A surface of helices and loops that mixes charged and hydrophobic side chains sets an antibody an awkward problem: covering the greasy parts also strips water from their polar neighbours, which then need new partners. The surface here belonged to the MpsC domain-containing protein of a Na+-translocating membrane potential-generating system from Bacillales, and the binder was an antibody Fv.

Target sequence: MTVSTSKLSQTIKKDLAYLYNRVNQEIYGTGVKKQRIETFDDRVIIFAQHKRVQALHMLSQNFHHLTISVDSALIVEFKSLFKGMIEDALHLKVRTILKDYDPVTEEACTIIYFEE

Starting Fv: VH: QVQLVESGGGVVRPGRSLRLSCAASGFTFSDFSMNWVRQAPGKGLEWVAYINHDTYVKYYRDSVKGRFTISRDDSKNTLYLQMNSLRTEDTAVYYCARANQIDISSRGIVYIIDVWGLGTTVTVSS VL: DIVMTQSPLSLSVTPGEPASISCRSSQSVVSLTGYNFLDWYLQKPGHSPQLLIYLASKRASGVPDRFSGSGSGTEYTLKISRVEAEDVGVYYCMQSLHFPYTFGQGTKLEIK

Computed backbone of the complex, before any changes:
Amino acid sequence: MTVSTSKLSQTIKKDLAYLYNRVNQEIYGTGVKKQRIETFDDRVIIFAQHKRVQALHMLSQNFHHLTISVDSALIVEFKSLFKGMIEDALHLKVRTILKDYDPVTEEACTIIYFEE
Amino acid sequence: QVQLVESGGGVVRPGRSLRLSCAASGFTFSDFSMNWVRQAPGKGLEWVAYINHDTYVKYYRDSVKGRFTISRDDSKNTLYLQMNSLRTEDTAVYYCARANQIDISSRGIVYIIDVWGLGTTVTVSS
Amino acid sequence: DIVMTQSPLSLSVTPGEPASISCRSSQSVVSLTGYNFLDWYLQKPGHSPQLLIYLASKRASGVPDRFSGSGSGTEYTLKISRVEAEDVGVYYCMQSLHFPYTFGQGTKLEIK
């Protein structure tokens, strides 16, 4: 049975914004700026801006490959924690989360795929 | 047989600390989210804290937030509750409670408290 | 916080007779997928609580079929078709839709 996209999207945007900010604080030590949430049938896209972990910023010139690896690891941890929070607090099964972060522009994009 | 056994309760003065433990046996502890629930003498049940089995995300009731810390050690099959800055209103029997994850539809999921421990008594009095 | 209100708070029943316990929530405990996040527990004298009913109407393993749950939205009912001596204790409803999880005040069931 398919849940109406417009009803689901309206009811969960606030909750997802709250959970996203909580995860971002835990993983990156900072909240987010300029967050925007777009909803679709079985997925949600979250756009956000936040500062890179300061230590990585300081190391980027001389340890570029290491800082990239740590950025990737932070994304893996973010996705795991966010999935857990969505399932615990919203009671929706998450099929997968795709996420990327550009430390130069400080832009992040997260796509949540819910089970259909 | 599934079993949860709490320990670490006792009598303490306000402002002191206690650490409760809950030993789990008869199931794969790391597959289950866990709760603490308490019951003051002659009163009803009150949920205290929750910890997720996979991500270790934690939730607390407001009256204990900042004072109590829920944690788990999956290698020892043990759930913990560190209780700091204890108050007289924290006096209760504390139960460890297992939450089973149930898929309720193609999209839905729920955690159901299905097994409770024996309880351990905490008394905070001057 | 969702407030759960049970009625009656005390119930005295002749063995073999039915019993009914109501639970009302201060706001809906229905999930986005349409499920009622309302559970019932029994605490027998001197024992820890045990799960009876989950998701408003589903019986937990080992629970006799004389126990049934119903309701939706903000109104829920636990029924015992024929009360037995072993049913004595305090019955609690609980919502698990939103943190913090919250219980009703409890309904004490006694035998006449």

All structures and outcomes were computed rather than measured, and real binding may differ. Binder residues are marked HC (heavy chain) or LC (light chain), and unmarked residues are the target's. Numbering runs sequentially along each chain. Each variant was built on and compared with the baseline, the best design at that point.

The first variant modelled was HC S105Q, and it appeared to leave binding unaffected. The serine, in CDR-H3, had hydrogen-bonded to K93 through its backbone, whereas the glutamine found no steady partner. Neighbouring HC S106 also lost its bond to K93, so these links seemed dispensable. The edit was not kept.

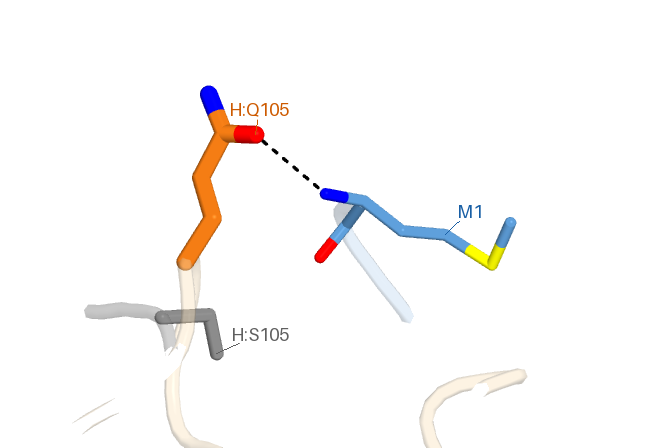
HC S105Q near target M1, with the old side chain in gray, the new one in orange and the target in blue. Throughout, dashed lines are the polar contacts of just the one model drawn; the text goes by what most predictions agree on, which may be fewer bonds.

Together, HC K58W and HC Y111K enhanced the predicted affinity. HC 58, in CDR-H2, bonded to R22 through its backbone with either side chain. In CDR-H3, HC Y111 had hydrogen-bonded to D88 and rested against it, and the lysine formed a salt bridge instead. Pairing that carboxylate with a positive charge was a plausible source of the gain, though this variant did not separate the edits. Both entered the baseline.

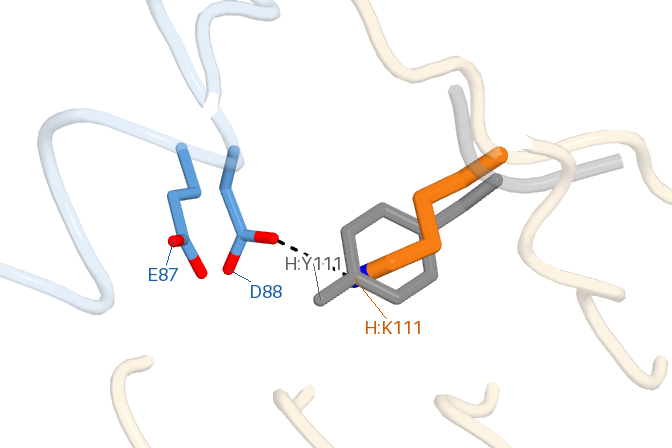
HC Y111K with target E87 and D88.

The HC R107N form was predicted to perform on a par with the baseline. This CDR-H3 position kept its backbone-to-backbone hydrogen bond with K93, while its packing shifted from E116 to E115. A main-chain bond asks little of the side chain, which may explain the tolerance. The arginine stayed.

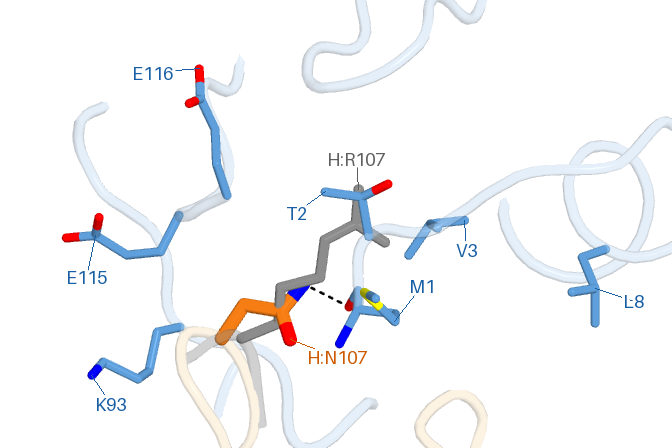
HC R107N with target residues including K93, E115 and E116.

Relative to the baseline, HC D103S with LC A60F was expected to bind about the same. In CDR-H3, the aspartate's salt bridge and packing with K93 gave way to a serine hydrogen bond, perhaps an adequate replacement. LC 60, in CDR-L2, had no lasting contact in either form. Neither edit was adopted from this variant.

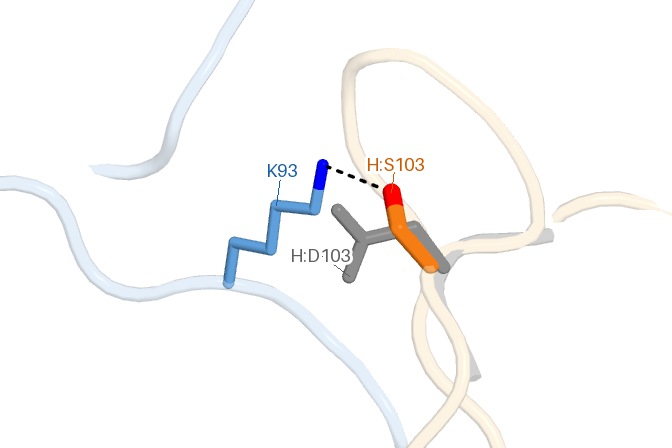
HC D103S with target K93.

With HC Y50K and HC N52T, the modelled hold on the target was neither tighter nor looser. Both original CDR-H2 residues had hydrogen-bonded to D88. The lysine now made a salt bridge to it, the threonine only grazed it, and HC Y59 left R22 to engage it too. With HC K111 already paired to that carboxylate, the reshuffle may have been an even trade. The baseline stood.

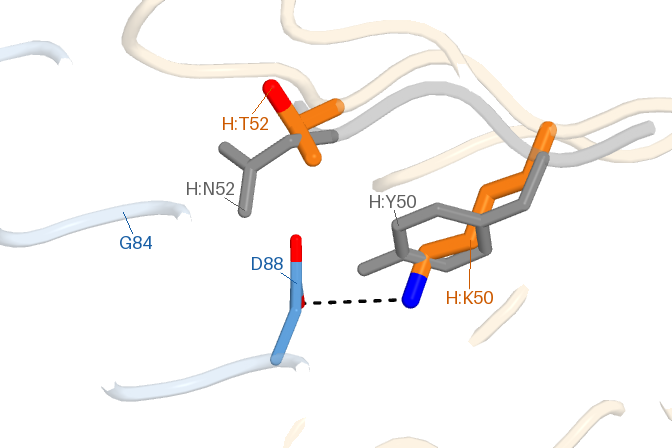
HC Y50K and HC N52T with target G84 and D88.

In predicted binding, the variant carrying HC Y50H, HC W58Y and HC R107L was unchanged. The histidine scarcely reached D88, and HC 58 lost its bond to R22. In return, the leucine settled against hydrophobic L92 and F114 while keeping the backbone bond to K93, HC Y59 bonded to D88, and HC D54 paired with K83. Gains and losses apparently cancelled, and nothing was carried forward.

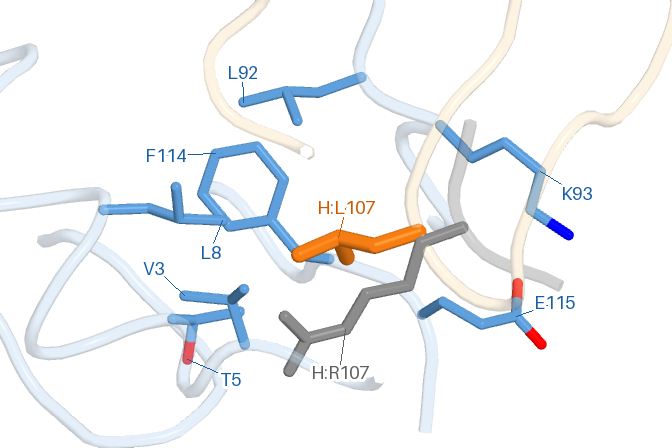
HC R107L with target residues including L92, K93 and F114.

Modelled next were HC W58S, HC G108A and LC L32S, which appeared to make no difference to binding. HC 58 kept its backbone bond to R22, and HC 108 remained marginal. In CDR-L1, the serine gave up the leucine's packing against L8 and T11. CDR-H3 lost some bonds to K93, but HC R107 and HC I109 gained contact with L92, possibly in compensation. The baseline was retained.

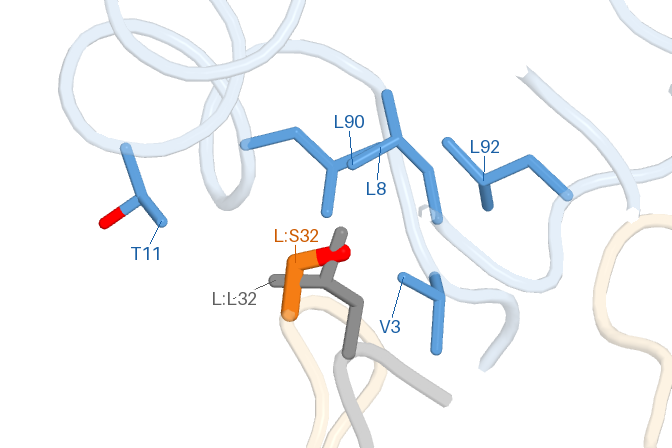
LC L32S with target residues including L8, T11, L90 and L92.

The combination of HC T55G, LC A60F and LC Y101R raised the computed affinity. HC T55 had only brushed S80, L81 and G84. The glycine made no steady contact, but adjacent HC Y56 now hydrogen-bonded to E77 and lay against E77 and S80, perhaps because the loop could bend more freely. Other CDR-H2 contacts with D88, L81 and R22 were lost. LC R101, in CDR-L3, brought a positive charge to the fringe of D88, while LC F60 again made no steady contact. No single edit could be credited, and all three joined the baseline.

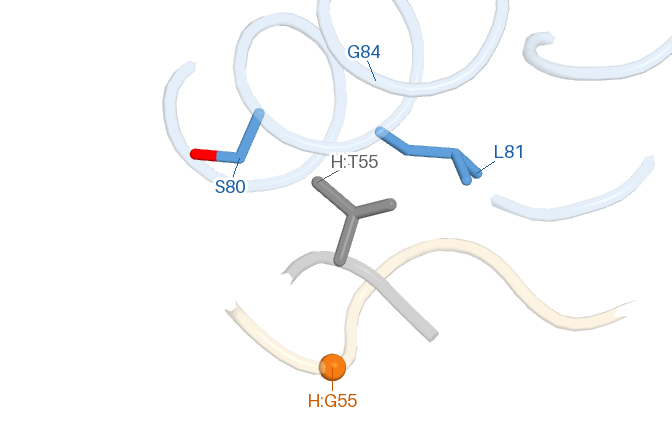
HC T55G with target S80, L81 and G84.

The form with HC R107S and HC I109Q performed worse than the baseline in the prediction. By now the arginine was bonding to the backbones of D41 and E115 and leaning on D42, F114 and E115, while the isoleucine nestled among E87, H91, L92 and K93. The replacements kept the main-chain bonds to K93 and H91, but of the packing only that with H91 survived. Lost side-chain contact was the likely cost, and both edits were dropped.

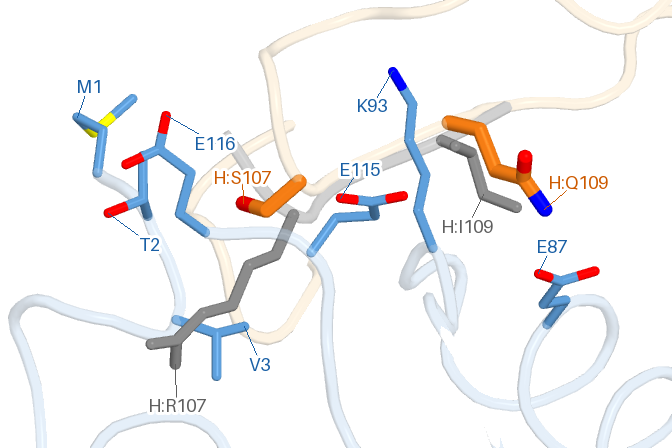
HC R107S and HC I109Q with target residues including E87, K93, E115 and E116.

Compared with the baseline, HC R107T with HC K111S and LC F99I was predicted to bind far worse. The threonine held the backbone bond to K93 and touched E116, but lost the arginine's wider reach. The serine abandoned the salt bridge to D88, which LC 99 only skimmed before and after. Since HC 107 had tolerated other residues, albeit on an earlier baseline, suspicion fell mainly on the missing lysine. None of these edits was kept.

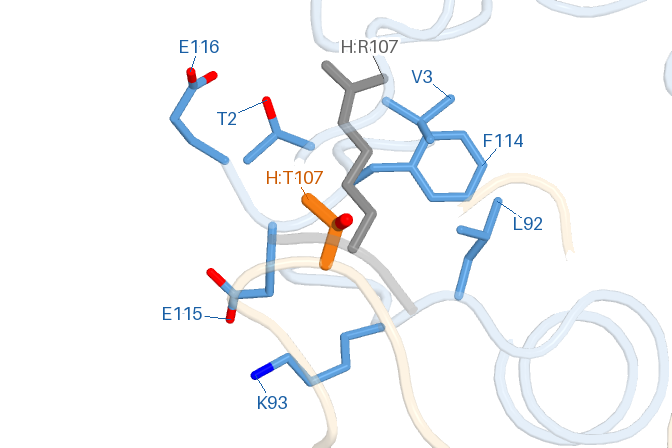
HC R107T with target residues including K93, F114, E115 and E116.

With HC W58K alone, the modelled hold became tighter. Neither tryptophan nor lysine had a steady target contact, so the contacts did not explain the gain. The edit restored the starting residue and entered the baseline. It also suggested that the earlier paired improvement had owed more to HC Y111K than to the tryptophan.

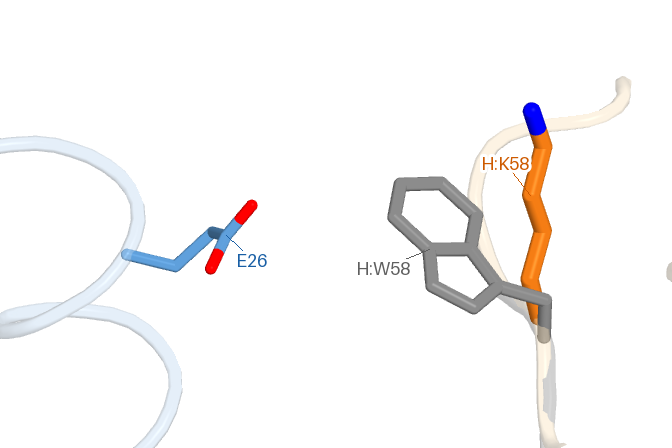
HC W58K with target E26.

As for the variant with HC Y56H and HC I109K, its predicted binding was impaired. The histidine kept the hydrogen bond to E77 but no longer packed against it, and the lysine likewise kept the backbone bond to H91 but lost the packing there. New CDR-H3 contacts with K93 did not make up the difference, suggesting that close fit mattered at one or both positions. The baseline stayed.

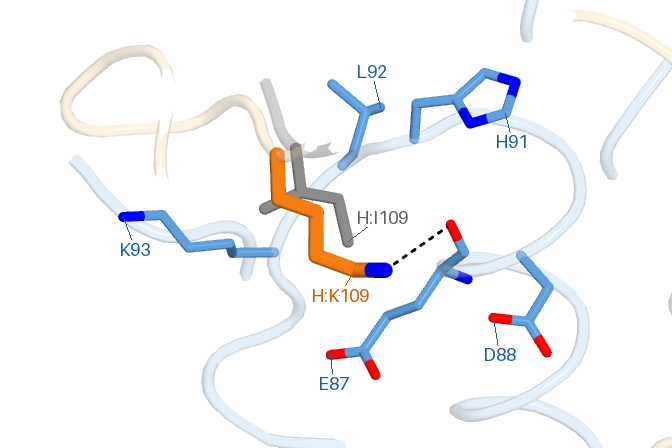
HC I109K with target E87, D88, H91, L92 and K93.

When HC Y56S, HC Q101E and HC K111E were modelled, they appeared to impair binding severely. The antibody could not be placed reliably, so only the old contacts offered clues. The edits removed the ring lying on E77, S80 and L81, added an acid where glutamine had grazed K93, and reversed the charge facing D88. Repulsion from D88 was a reasonable but unproven explanation. The variant was set aside.

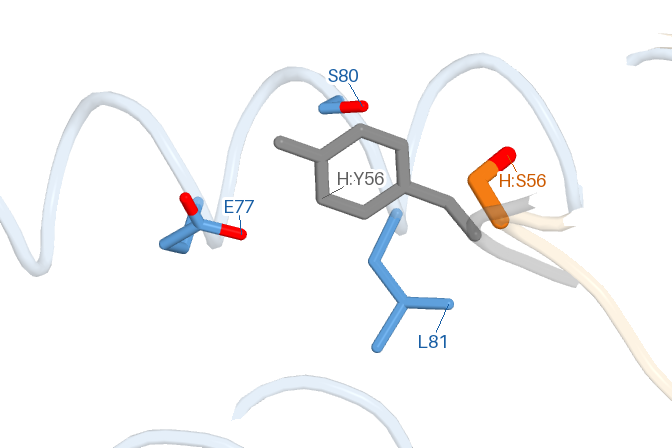
HC Y56S with target E77, S80 and L81.

The HC Y50E, HC Y59G and HC G108P edits sharply reduced the expected affinity. Again no trustworthy arrangement emerged. Glutamate put a negative charge where tyrosine had bonded to D88, glycine removed a ring lightly touching M85 and A89, and proline may have distorted CDR-H3 between its backbone bonds to K93 and H91. Any of these could have contributed, and none was retained.

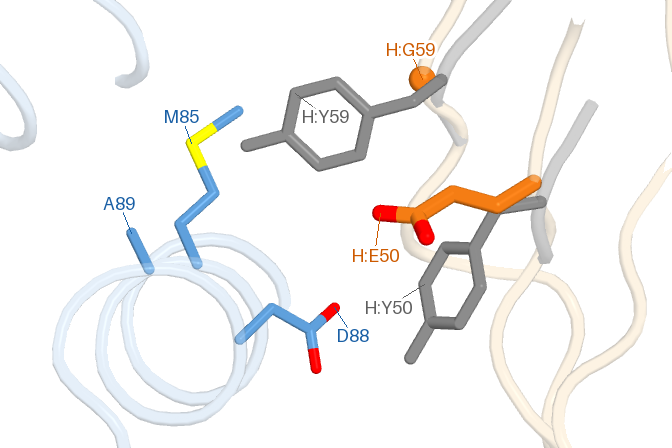
HC Y50E and HC Y59G with target M85, D88 and A89.

The best design overall was the baseline left by HC W58K. It differed from the start by HC T55G, HC Y111K, LC A60F and LC Y101R, and was predicted to bind far better, with a confidently modelled interface.

Final Fv: VH: QVQLVESGGGVVRPGRSLRLSCAASGFTFSDFSMNWVRQAPGKGLEWVAYINHDGYVKYYRDSVKGRFTISRDDSKNTLYLQMNSLRTEDTAVYYCARANQIDISSRGIVKIIDVWGLGTTVTVSS VL: DIVMTQSPLSLSVTPGEPASISCRSSQSVVSLTGYNFLDWYLQKPGHSPQLLIYLASKRFSGVPDRFSGSGSGTEYTLKISRVEAEDVGVYYCMQSLHFPRTFGQGTKLEIK

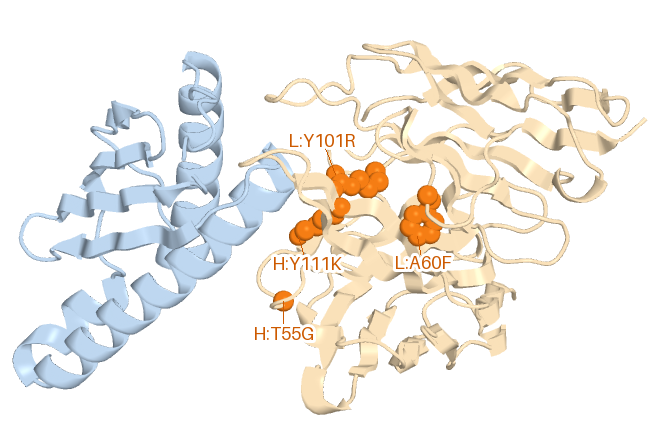
The whole final complex, with the target in pale blue, the binder in pale orange and side chains that differ from the start as orange spheres.

For this target, the predictions favored meeting D88 with a positive charge at HC 111 and a hydrogen-bond donor such as tyrosine at HC 50. They favored a CDR-H3 backbone paired with H91 and K93, with hydrophobic isoleucine at HC 109 and, less strictly, arginine at HC 107 reaching D41 and E115. Tyrosine at HC 56, beside a glycine, suited the helical patch of E77, S80 and L81, while LC L32, LC F37 and LC L97 completed the interface around T11, L90 and H91. HC 103 and HC 105 looked more forgiving. The changes to avoid, all inferred from combined edits, were acids facing D88, loss of the lysine at HC 111, polar residues at HC 109, smaller ones at HC 56 and proline at HC 108.